The target is a bacterial transcriptional regulator of the HxlR family.

Target sequence: MAHDESPHDGWHCPAERTLEFLSGKWRPMVIYWLMDGPLRFNALQRRLGGVTHRTLSKTLKEMESDGLLSRRDYGEIPPRVDYSLTEKGRSLRPVLEAMAAWAEAGR

Starting binder sequence: SKELEEKLVRALMKYAGMSESEARELVESAKREYGDFDSEEALRRAFGFIAVMAWAHNMGISEEEAAEFLREMRRRLR

Backbone model:
């Protein structure tokens, strides 16, 4: 409670985390598309456009390792695997909202 | 504050691959547009701007291309 009153100490989307979020070219777009719920790999790839399978696979593995998304295997035949945001991944929503707000206001 | 400005410059260099001069110019542009980062509202607006410019730099696209993508994405996410 006491430290939440400090403007600089109370900013819990710190500059470093915000810019770390942008460290790959595809991370913001993956997070954007997963905000509405889980998607399968091919659905993500189609929405991103122009991303190779290898690059998307690497991006998703890195994001999973960083705790931003989770992978759920339903154990079906044919295989069904969904990717969804974790609570940590969803916590980046204010950053995406700030980016979108800038885009709408600036033009 | 100057501490926050230096953190932003270094984070832009590390995560967006900007040169020091590019990163400092972006932070100065944000200060001119939104103020000296001395209110929470100014910080939020400046971070939105900085985040978009860093992402556009990483994507190799123009500011306007990035903005148009973000407008379309927001319409879909609602």
């Amino acid at each position: 409670m006491a430290h939440d009153e400090s403007p600089h100490d109370g900013w819990h989307c710190p500059a470093e985390r915000t810019l770390e979020f942008l460290s790959g070219k595809w991370r913001p777009m993956v997070i954007y598309w997963l905000m509405d719920g889980p998607l399968r790999f091919n659905a993500l790839q189609r929405r991103l456009g122009g991303v190779t399978h290898r690059t998307l696979s690497k991006t998703l593995k890195e994001m999973e390792s960083d705790g931003l998304l989770s992978r759920r295997d339903y154990g079906e035949i044919p295989p069904r695997v969904d990717y969804s945001l974790t609570e940590k991944g969803r916590s980046l929503r204010p950053v995406l909202e700030a980016m979108a707000a800038w885009a709408e206001a600036g033009r | 504050s100057k501490e926050l400005e230096e953190k932003l410059v270094r984070a832009l260099m590390k995560y967006a691959g900007m040169s020091e001069s590019e990163a400092r110019e972006l932070v100065e542009s944000a200060k001119r547009e939104y103020g000296d980062f001395d209110s929470e509202e100014a910080l939020r607006r400046a971070f939105g701007f900085i985040a978009v410019m860093a992402w556009a730099h990483n994507m190799g696209i123009s500011e306007e291309e990035a903005a148009e993508f973000l407008r379309e994405m927001r319409r879909r996410l609602r």

All structures and binding changes described here are computational predictions, not experimental observations.

The first mutant carries p.Leu43Phe in binder helix 3, where leucine only grazes target His8. It is predicted to outperform the starting design and becomes the current lead. Phe43 lies against target Trp11 and His12, and binder Phe47 gains contact with target Leu19. The larger, flat ring probably reaches aromatic surface that leucine leaves uncovered.

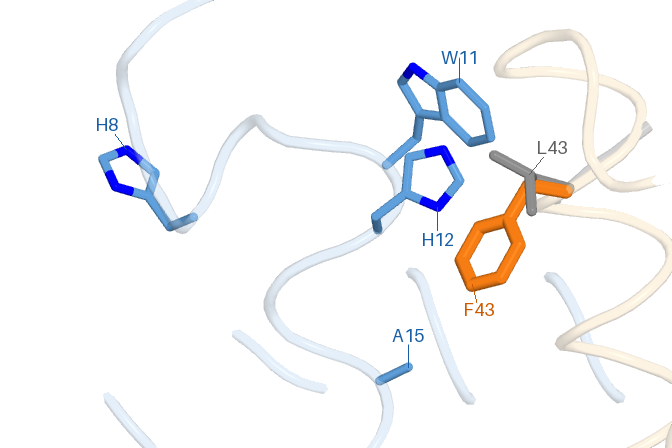
Position 43 in p.Leu43Phe with target His8, Trp11, His12 and Ala15; close-ups show the old side chain gray, the new one orange and target residues blue. Here and below, any dashes link polar atoms that lie close in one sampled model; the description keeps to bonds found in a majority of the models.

Next is p.Asp38Glu, at a binder loop residue with no lasting target contact. The mutant is modelled to bind about as tightly as the current lead, which stays. Glutamate keeps the charge and, despite its extra length, finds no partner either.

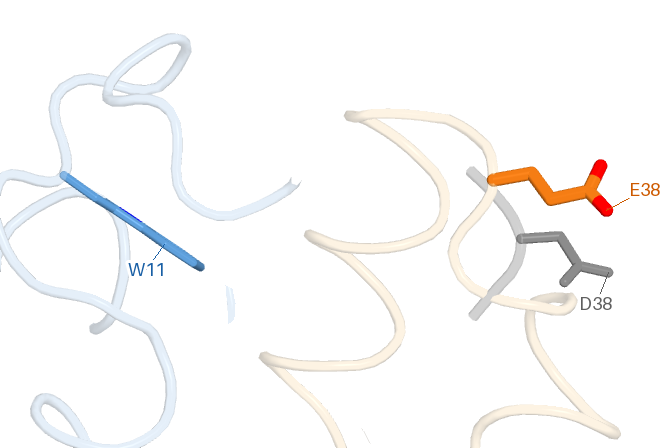
The p.Asp38Glu site with target Trp11.

In binder helix 4, p.Leu70Pro replaces a leucine resting on target Met99 and Ala103. It produces weaker predicted binding and is dropped. Proline touches the same residues, but binder Ala67 and Arg71 lose their hold on target Ala103, and binder Trp55 leaves target Met99. Proline lacks a backbone NH and probably distorts the helix, a cost that new contacts farther along it do not offset.

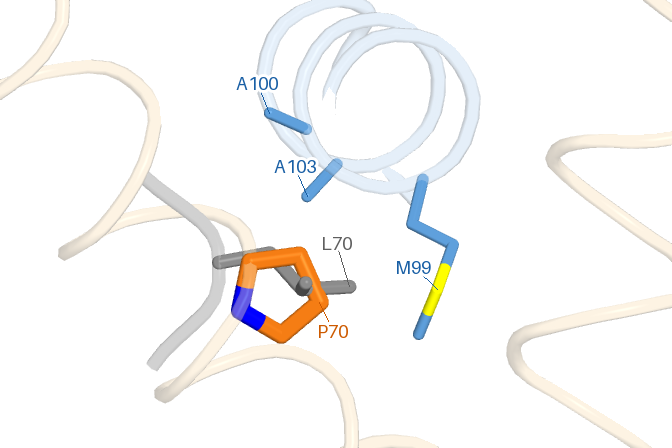
The p.Leu70Pro site with target Met99, Ala100 and Ala103.

The substitution p.Leu12Lys alters a leucine in binder helix 1 that meets target Leu19. Introducing it sharply decreases predicted affinity, and it is discarded. The mutant cannot be placed reliably on the target. A charge here probably disrupts a hydrophobic contact, and may also unsettle the binder's own core.

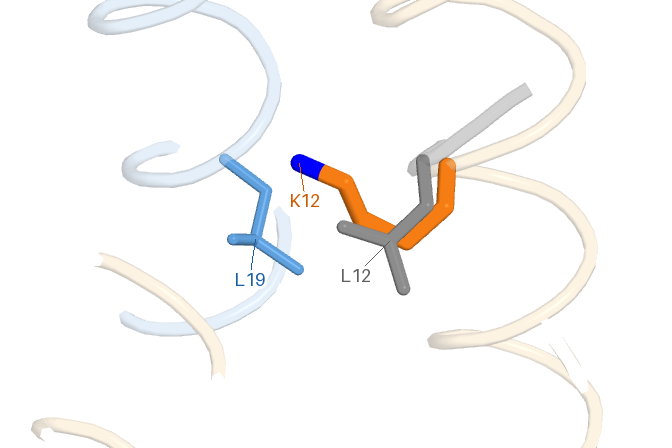
The p.Leu12Lys site with target Leu19.

With p.Phe69Trp, the change falls on a helix 4 residue that has no persistent target contact in the current lead. The binder bearing it is expected to stick about equally well, so the lead is unchanged. Trp69 reaches target Met29, and binder Asn58 hydrogen-bonds to the backbone of target Ser23, yet neither addition brings a clear benefit.

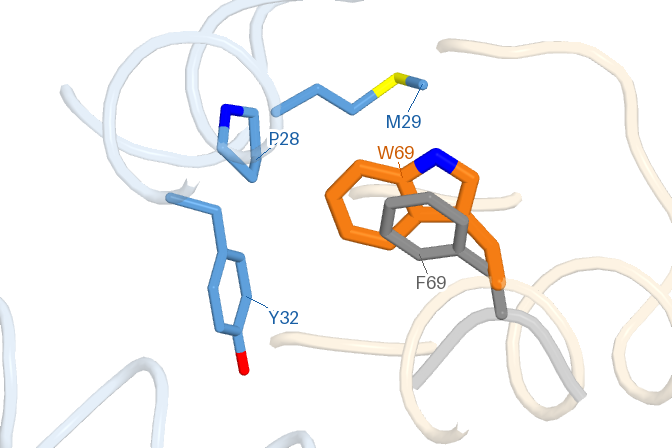
The p.Phe69Trp site with target Pro28, Met29 and Tyr32.

The mutant p.Glu63His/p.Leu70Asp/p.Arg74Tyr/p.Arg78Lys changes helix 4 and the binder's tail. Glu63 contacts target Trp102, Leu70 covers target Met99 and Ala103, and Arg74 lies against target Ala100 and forms a salt bridge with target Glu104; Arg78 has no steady partner. Predicted binding deteriorates severely, and the set is rejected. No dependable complex emerges. Aspartate on a hydrophobic patch is a plausible cause, though this mutant cannot separate the four effects.

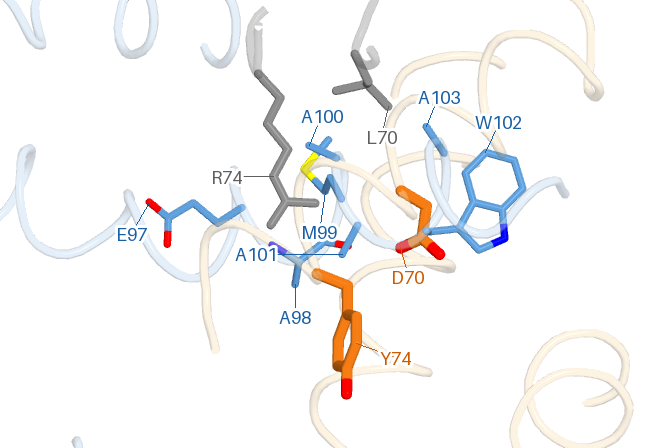
The p.Leu70Asp and p.Arg74Tyr sites, with the mutant laid onto the earlier design's pose, beside target residues Glu97 through Ala103.

In helix 3, p.Met53Asn replaces a methionine lying against target Trp102. The mutant is predicted to underperform the current lead and is set aside. Asn53 loses that contact, although binder Met59 gains one with target Met29. A short, polar amide is probably a poor substitute for a flexible nonpolar chain against the indole ring.

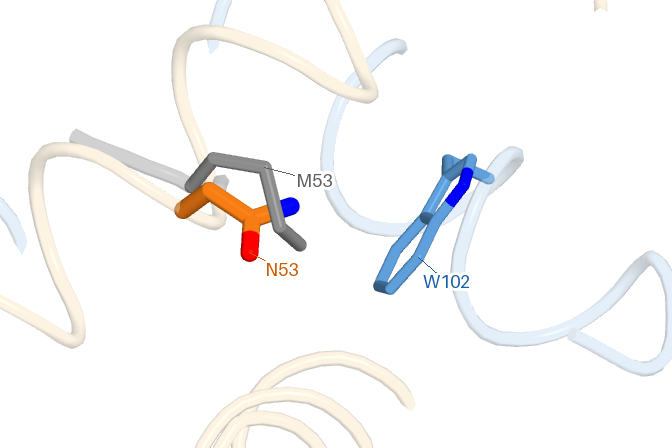
The p.Met53Asn site with target Trp102.

The neighbouring substitution, p.Val52Ala, concerns a valine touching target Met99 and Trp102. The resulting binder is modelled to bind more tightly and becomes the current lead. Alanine keeps both contacts. Binder Leu70 now reaches target Trp102, binder Met73 meets target Leu96, and the backbone of binder Leu77 hydrogen-bonds to target Arg93, while binder Trp55 loses target Met99. The smaller side chain may let the surrounding helices settle closer, and alanine also suits a helix better than valine does.

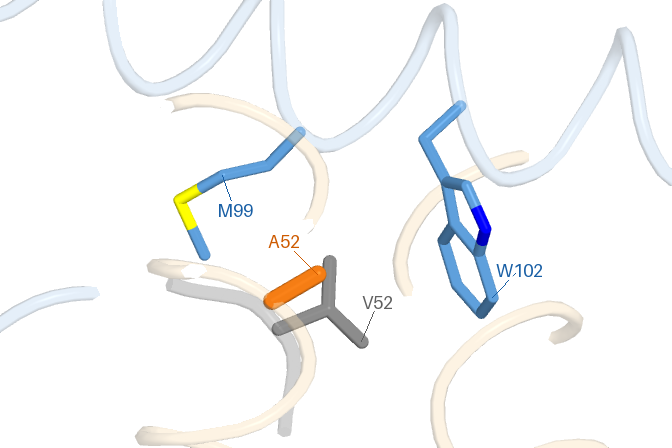
The p.Val52Ala site with target Met99 and Trp102.

The set p.Lys7Arg/p.Phe37Leu/p.Asn58Gln/p.Arg76Lys is spread across the binder. Lys7 brushes target Glu16, Phe37 has no stable target contact, Asn58 touches target Gly24, and Arg76 lies along target Tyr32 and Trp33 while forming a salt bridge with target Asp36. The set yields weaker computed binding and is not kept. Arg7 gains a salt bridge to target Glu16, Gln58 adds contact with target Ser23 and a hydrogen bond to the target Gly24 backbone, and Leu37 stays clear of the target. Lys76 keeps the aromatic contacts but loses the salt bridge. That loss may matter, but it is not isolated.

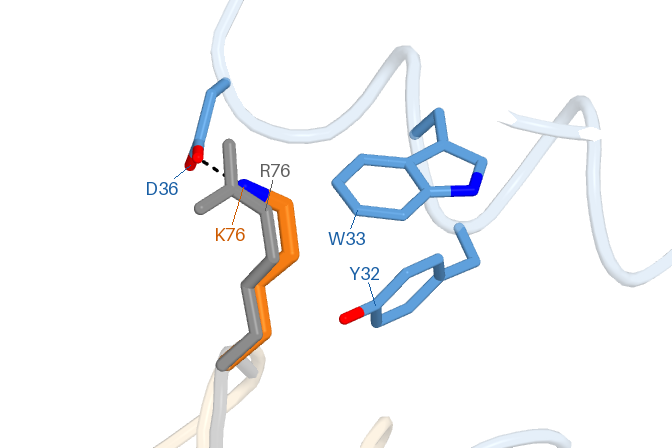
The p.Arg76Lys site with target Tyr32, Trp33 and Asp36.

In helix 3, p.Phe49Met exchanges another residue that contacts target Trp102. Introducing it leaves predicted affinity essentially unchanged, and the current lead stands. Methionine keeps the contact, suggesting that nonpolar bulk serves here without an aromatic ring.

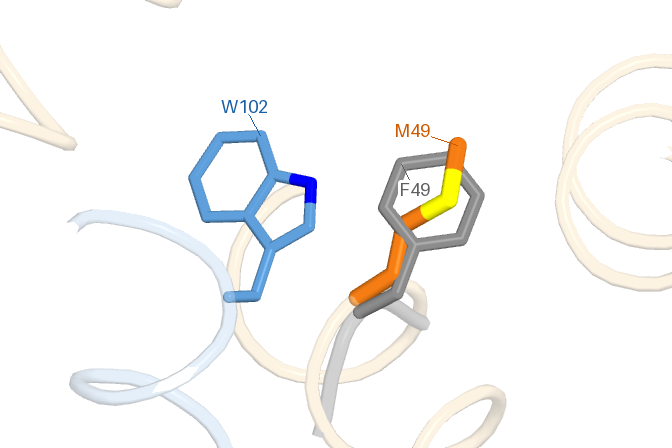
The p.Phe49Met site with target Trp102.

The mutant p.Ser1Arg/p.Phe37Thr/p.Asp38Ala/p.Arg76Asn changes three binder loop residues without steady target contacts, plus the arginine engaging target Tyr32, Trp33 and Asp36. It is expected to stick less well than the current lead and is dropped. Arg1 forms a salt bridge with target Glu5, while Thr37 and Ala38 find no partners. Asn76 retains only target Tyr32, and binder Leu77 loses contact with target Arg93. A weakened grip at the end of helix 4 is plausible, but this set, like the preceding one at position 76, also replaces binder Phe37, which could support the fold.

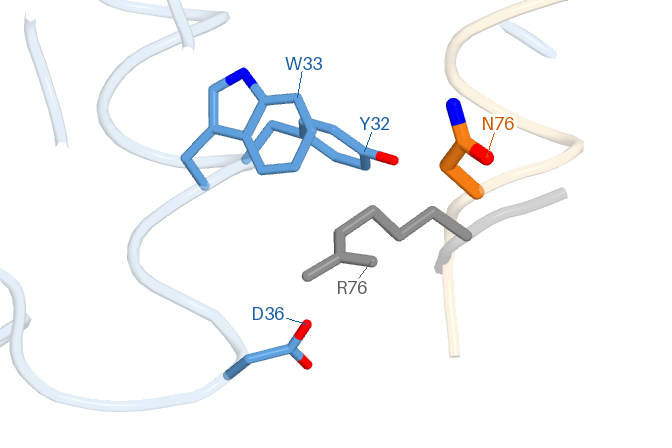
The p.Arg76Asn site with target Tyr32, Trp33 and Asp36.

In p.Ser39Pro/p.Gly48Asp/p.Arg71Met/p.Arg76Lys, the original Ser39 has no regular target contact, and Gly48 skims target Ala98 and Met99. Arg71 touches target Ala103 and Glu104, hydrogen-bonding to the former's backbone, and Arg76 holds target Tyr32, Trp33 and Asp36. Modelled binding deteriorates greatly, so the set is discarded. With no trustworthy placement, new contacts cannot be read. Asp48 is one suspect, since it puts bulk and charge beside nonpolar target residues, but any of the four could contribute.

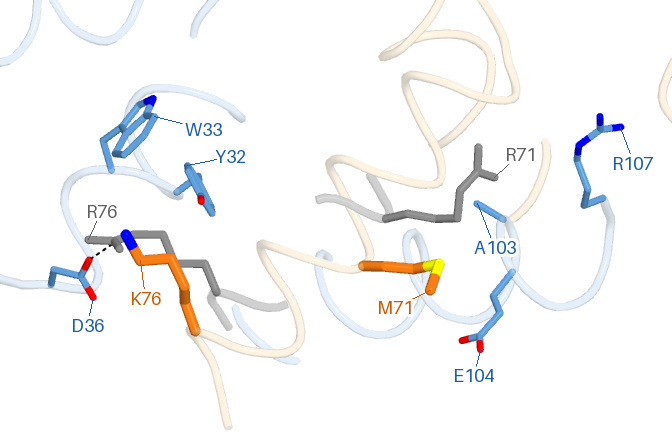
The p.Arg76Lys and p.Arg71Met sites with target Tyr32, Trp33, Asp36, Ala103, Glu104 and Arg107.

The substitution p.Arg10Lys affects a helix 1 residue with no sustained target contact. The mutant is predicted to roughly match the current lead, which is retained. Lysine preserves the charge and likewise stays off the target.

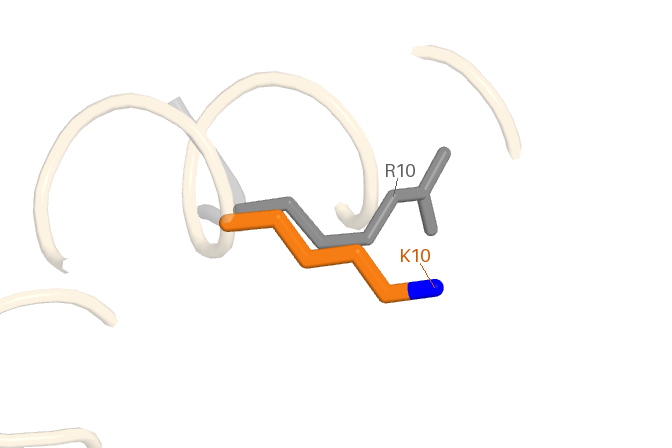
The p.Arg10Lys site, with no target residue close enough to be drawn.

Next comes p.Asn58Gln/p.Phe69Lys/p.Arg71Met/p.Arg74Gly. In the current lead, Asn58 touches target Gly24 and Phe69 touches target Met29. Arg71 engages target Ala103 and Glu104, while Arg74 covers target Ala100 and Ala101 and pairs with target Glu104. The result is a tighter predicted binder, which becomes the current lead. Gln58 stays against target Gly24, and Met71 gives up the backbone hydrogen bond but extends its contacts to target Arg107. Lys69 has no steady partner, and Gly74 loses the salt bridge and barely reaches the target. Removing two arginines near target Arg107 might ease repulsion, but the contacts do not explain the gain, and no single substitution can be credited.

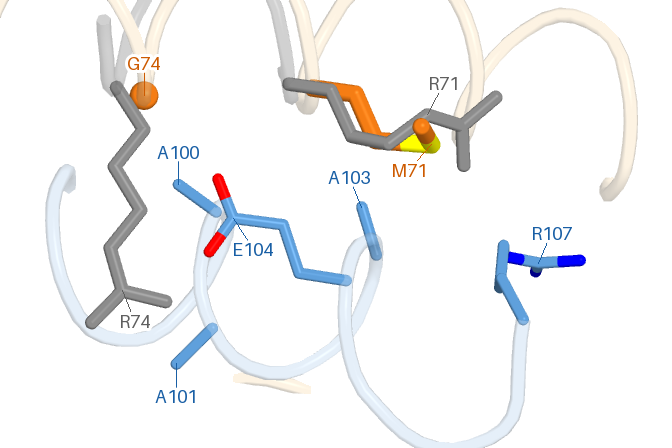
The p.Arg71Met and p.Arg74Gly sites with target Ala100, Ala101, Ala103, Glu104 and Arg107.

Taken alone, p.Leu70Asp replaces a leucine that now sits against target Met99 and Trp102. It produces far weaker predicted binding and is rejected. No reliable binding arrangement is found, probably because burying a carboxylate against these hydrophobic residues is costly. This substitution may therefore have been enough to sink the earlier set containing it.

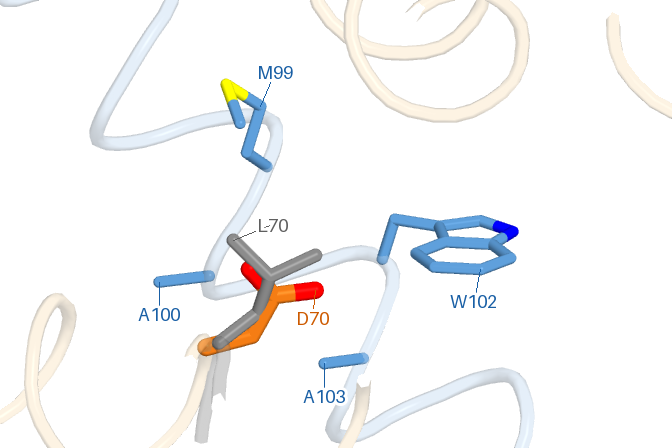
The p.Leu70Asp site with target Met99, Ala100, Trp102 and Ala103.

In helix 1, p.Leu8Met changes a residue in only slight contact with target Ala15 and Leu19. Introducing it leaves computed affinity about the same, and the current lead remains. Methionine touches both just as lightly, as might be expected of a similar nonpolar residue. A new contact between binder Glu40 and target His8 brings no evident gain.

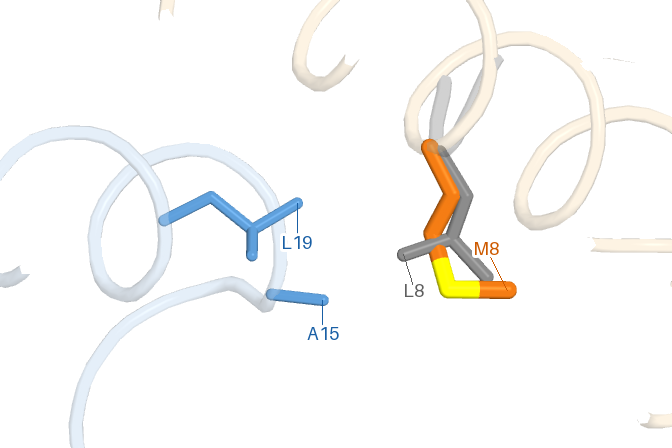
The p.Leu8Met site with target Ala15 and Leu19.

In helix 4, p.Met73Phe replaces a methionine touching target Tyr32 and Leu96. The binder bearing it is predicted to stick about as well as the current lead and is not carried forward. Phenylalanine keeps target Tyr32 and trades Leu96 for Met29, apparently an even exchange of hydrophobic contacts.

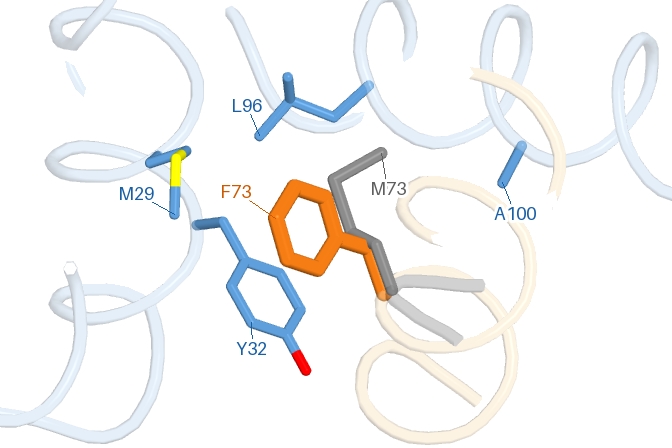
The p.Met73Phe site with target Met29, Tyr32, Leu96 and Ala100.

In p.Leu8Pro/p.Tyr15Trp/p.Tyr34Phe/p.Met59Ser, the original Leu8 grazes target Ala15 and Leu19, and Tyr15 lies against target Leu19 and Glu20, hydrogen-bonding to the latter. Tyr34 brushes target Trp102, and Met59 rests on target Lys25. Predicted binding worsens, and the set is dropped. Pro8 meets target Trp11, Trp15 keeps its neighbours but loses the hydrogen bond, Phe34 leaves the target, and Ser59 scarcely reaches target Lys25. Binder Phe43 also loses target Ala15. These losses and a proline within helix 1 could all contribute.

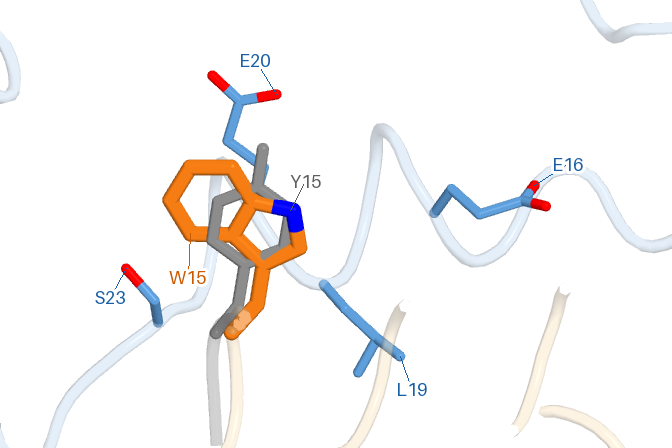
The p.Tyr15Trp site with target Glu16, Leu19, Glu20 and Ser23.

The best design overall carries p.Leu43Phe/p.Val52Ala/p.Asn58Gln/p.Phe69Lys/p.Arg71Met/p.Arg74Gly. It is predicted to bind far better than the starting design, with a confidently modelled interface.

Final binder sequence: SKELEEKLVRALMKYAGMSESEARELVESAKREYGDFDSEEAFRRAFGFIAAMAWAHQMGISEEEAAEKLMEMGRRLR

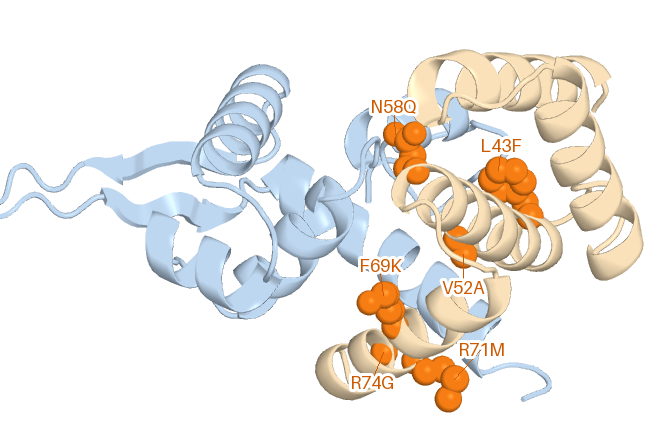
The final complex, with the target pale blue, the binder pale orange and side chains that differ from the start as orange spheres.

The predictions favor a binder that covers two largely hydrophobic target patches. Around target Met99 and Trp102, they favor leucine at binder position 70, a long nonpolar side chain at 53, phenylalanine or methionine at 49, and alanine over valine at 52. Along target Trp11, Ala15 and Leu19, they favor phenylalanine at binder position 43 and leucine at 12, with binder Phe47 spanning the patch. Binder position 73 accepts methionine or phenylalanine against target Tyr32.

Other preferences rest on combined substitutions and are less certain: keeping binder Arg76 for target Asp36, binder Tyr15 for target Glu20 and a small residue at binder position 48, and adopting Gln58, Lys69, Met71 and Gly74 together. The predictions disfavor lysine at binder position 12, aspartate or proline at 70, and asparagine at 53. Conservative swaps off the interface make little predicted difference, and an added contact does not by itself mean tighter predicted binding.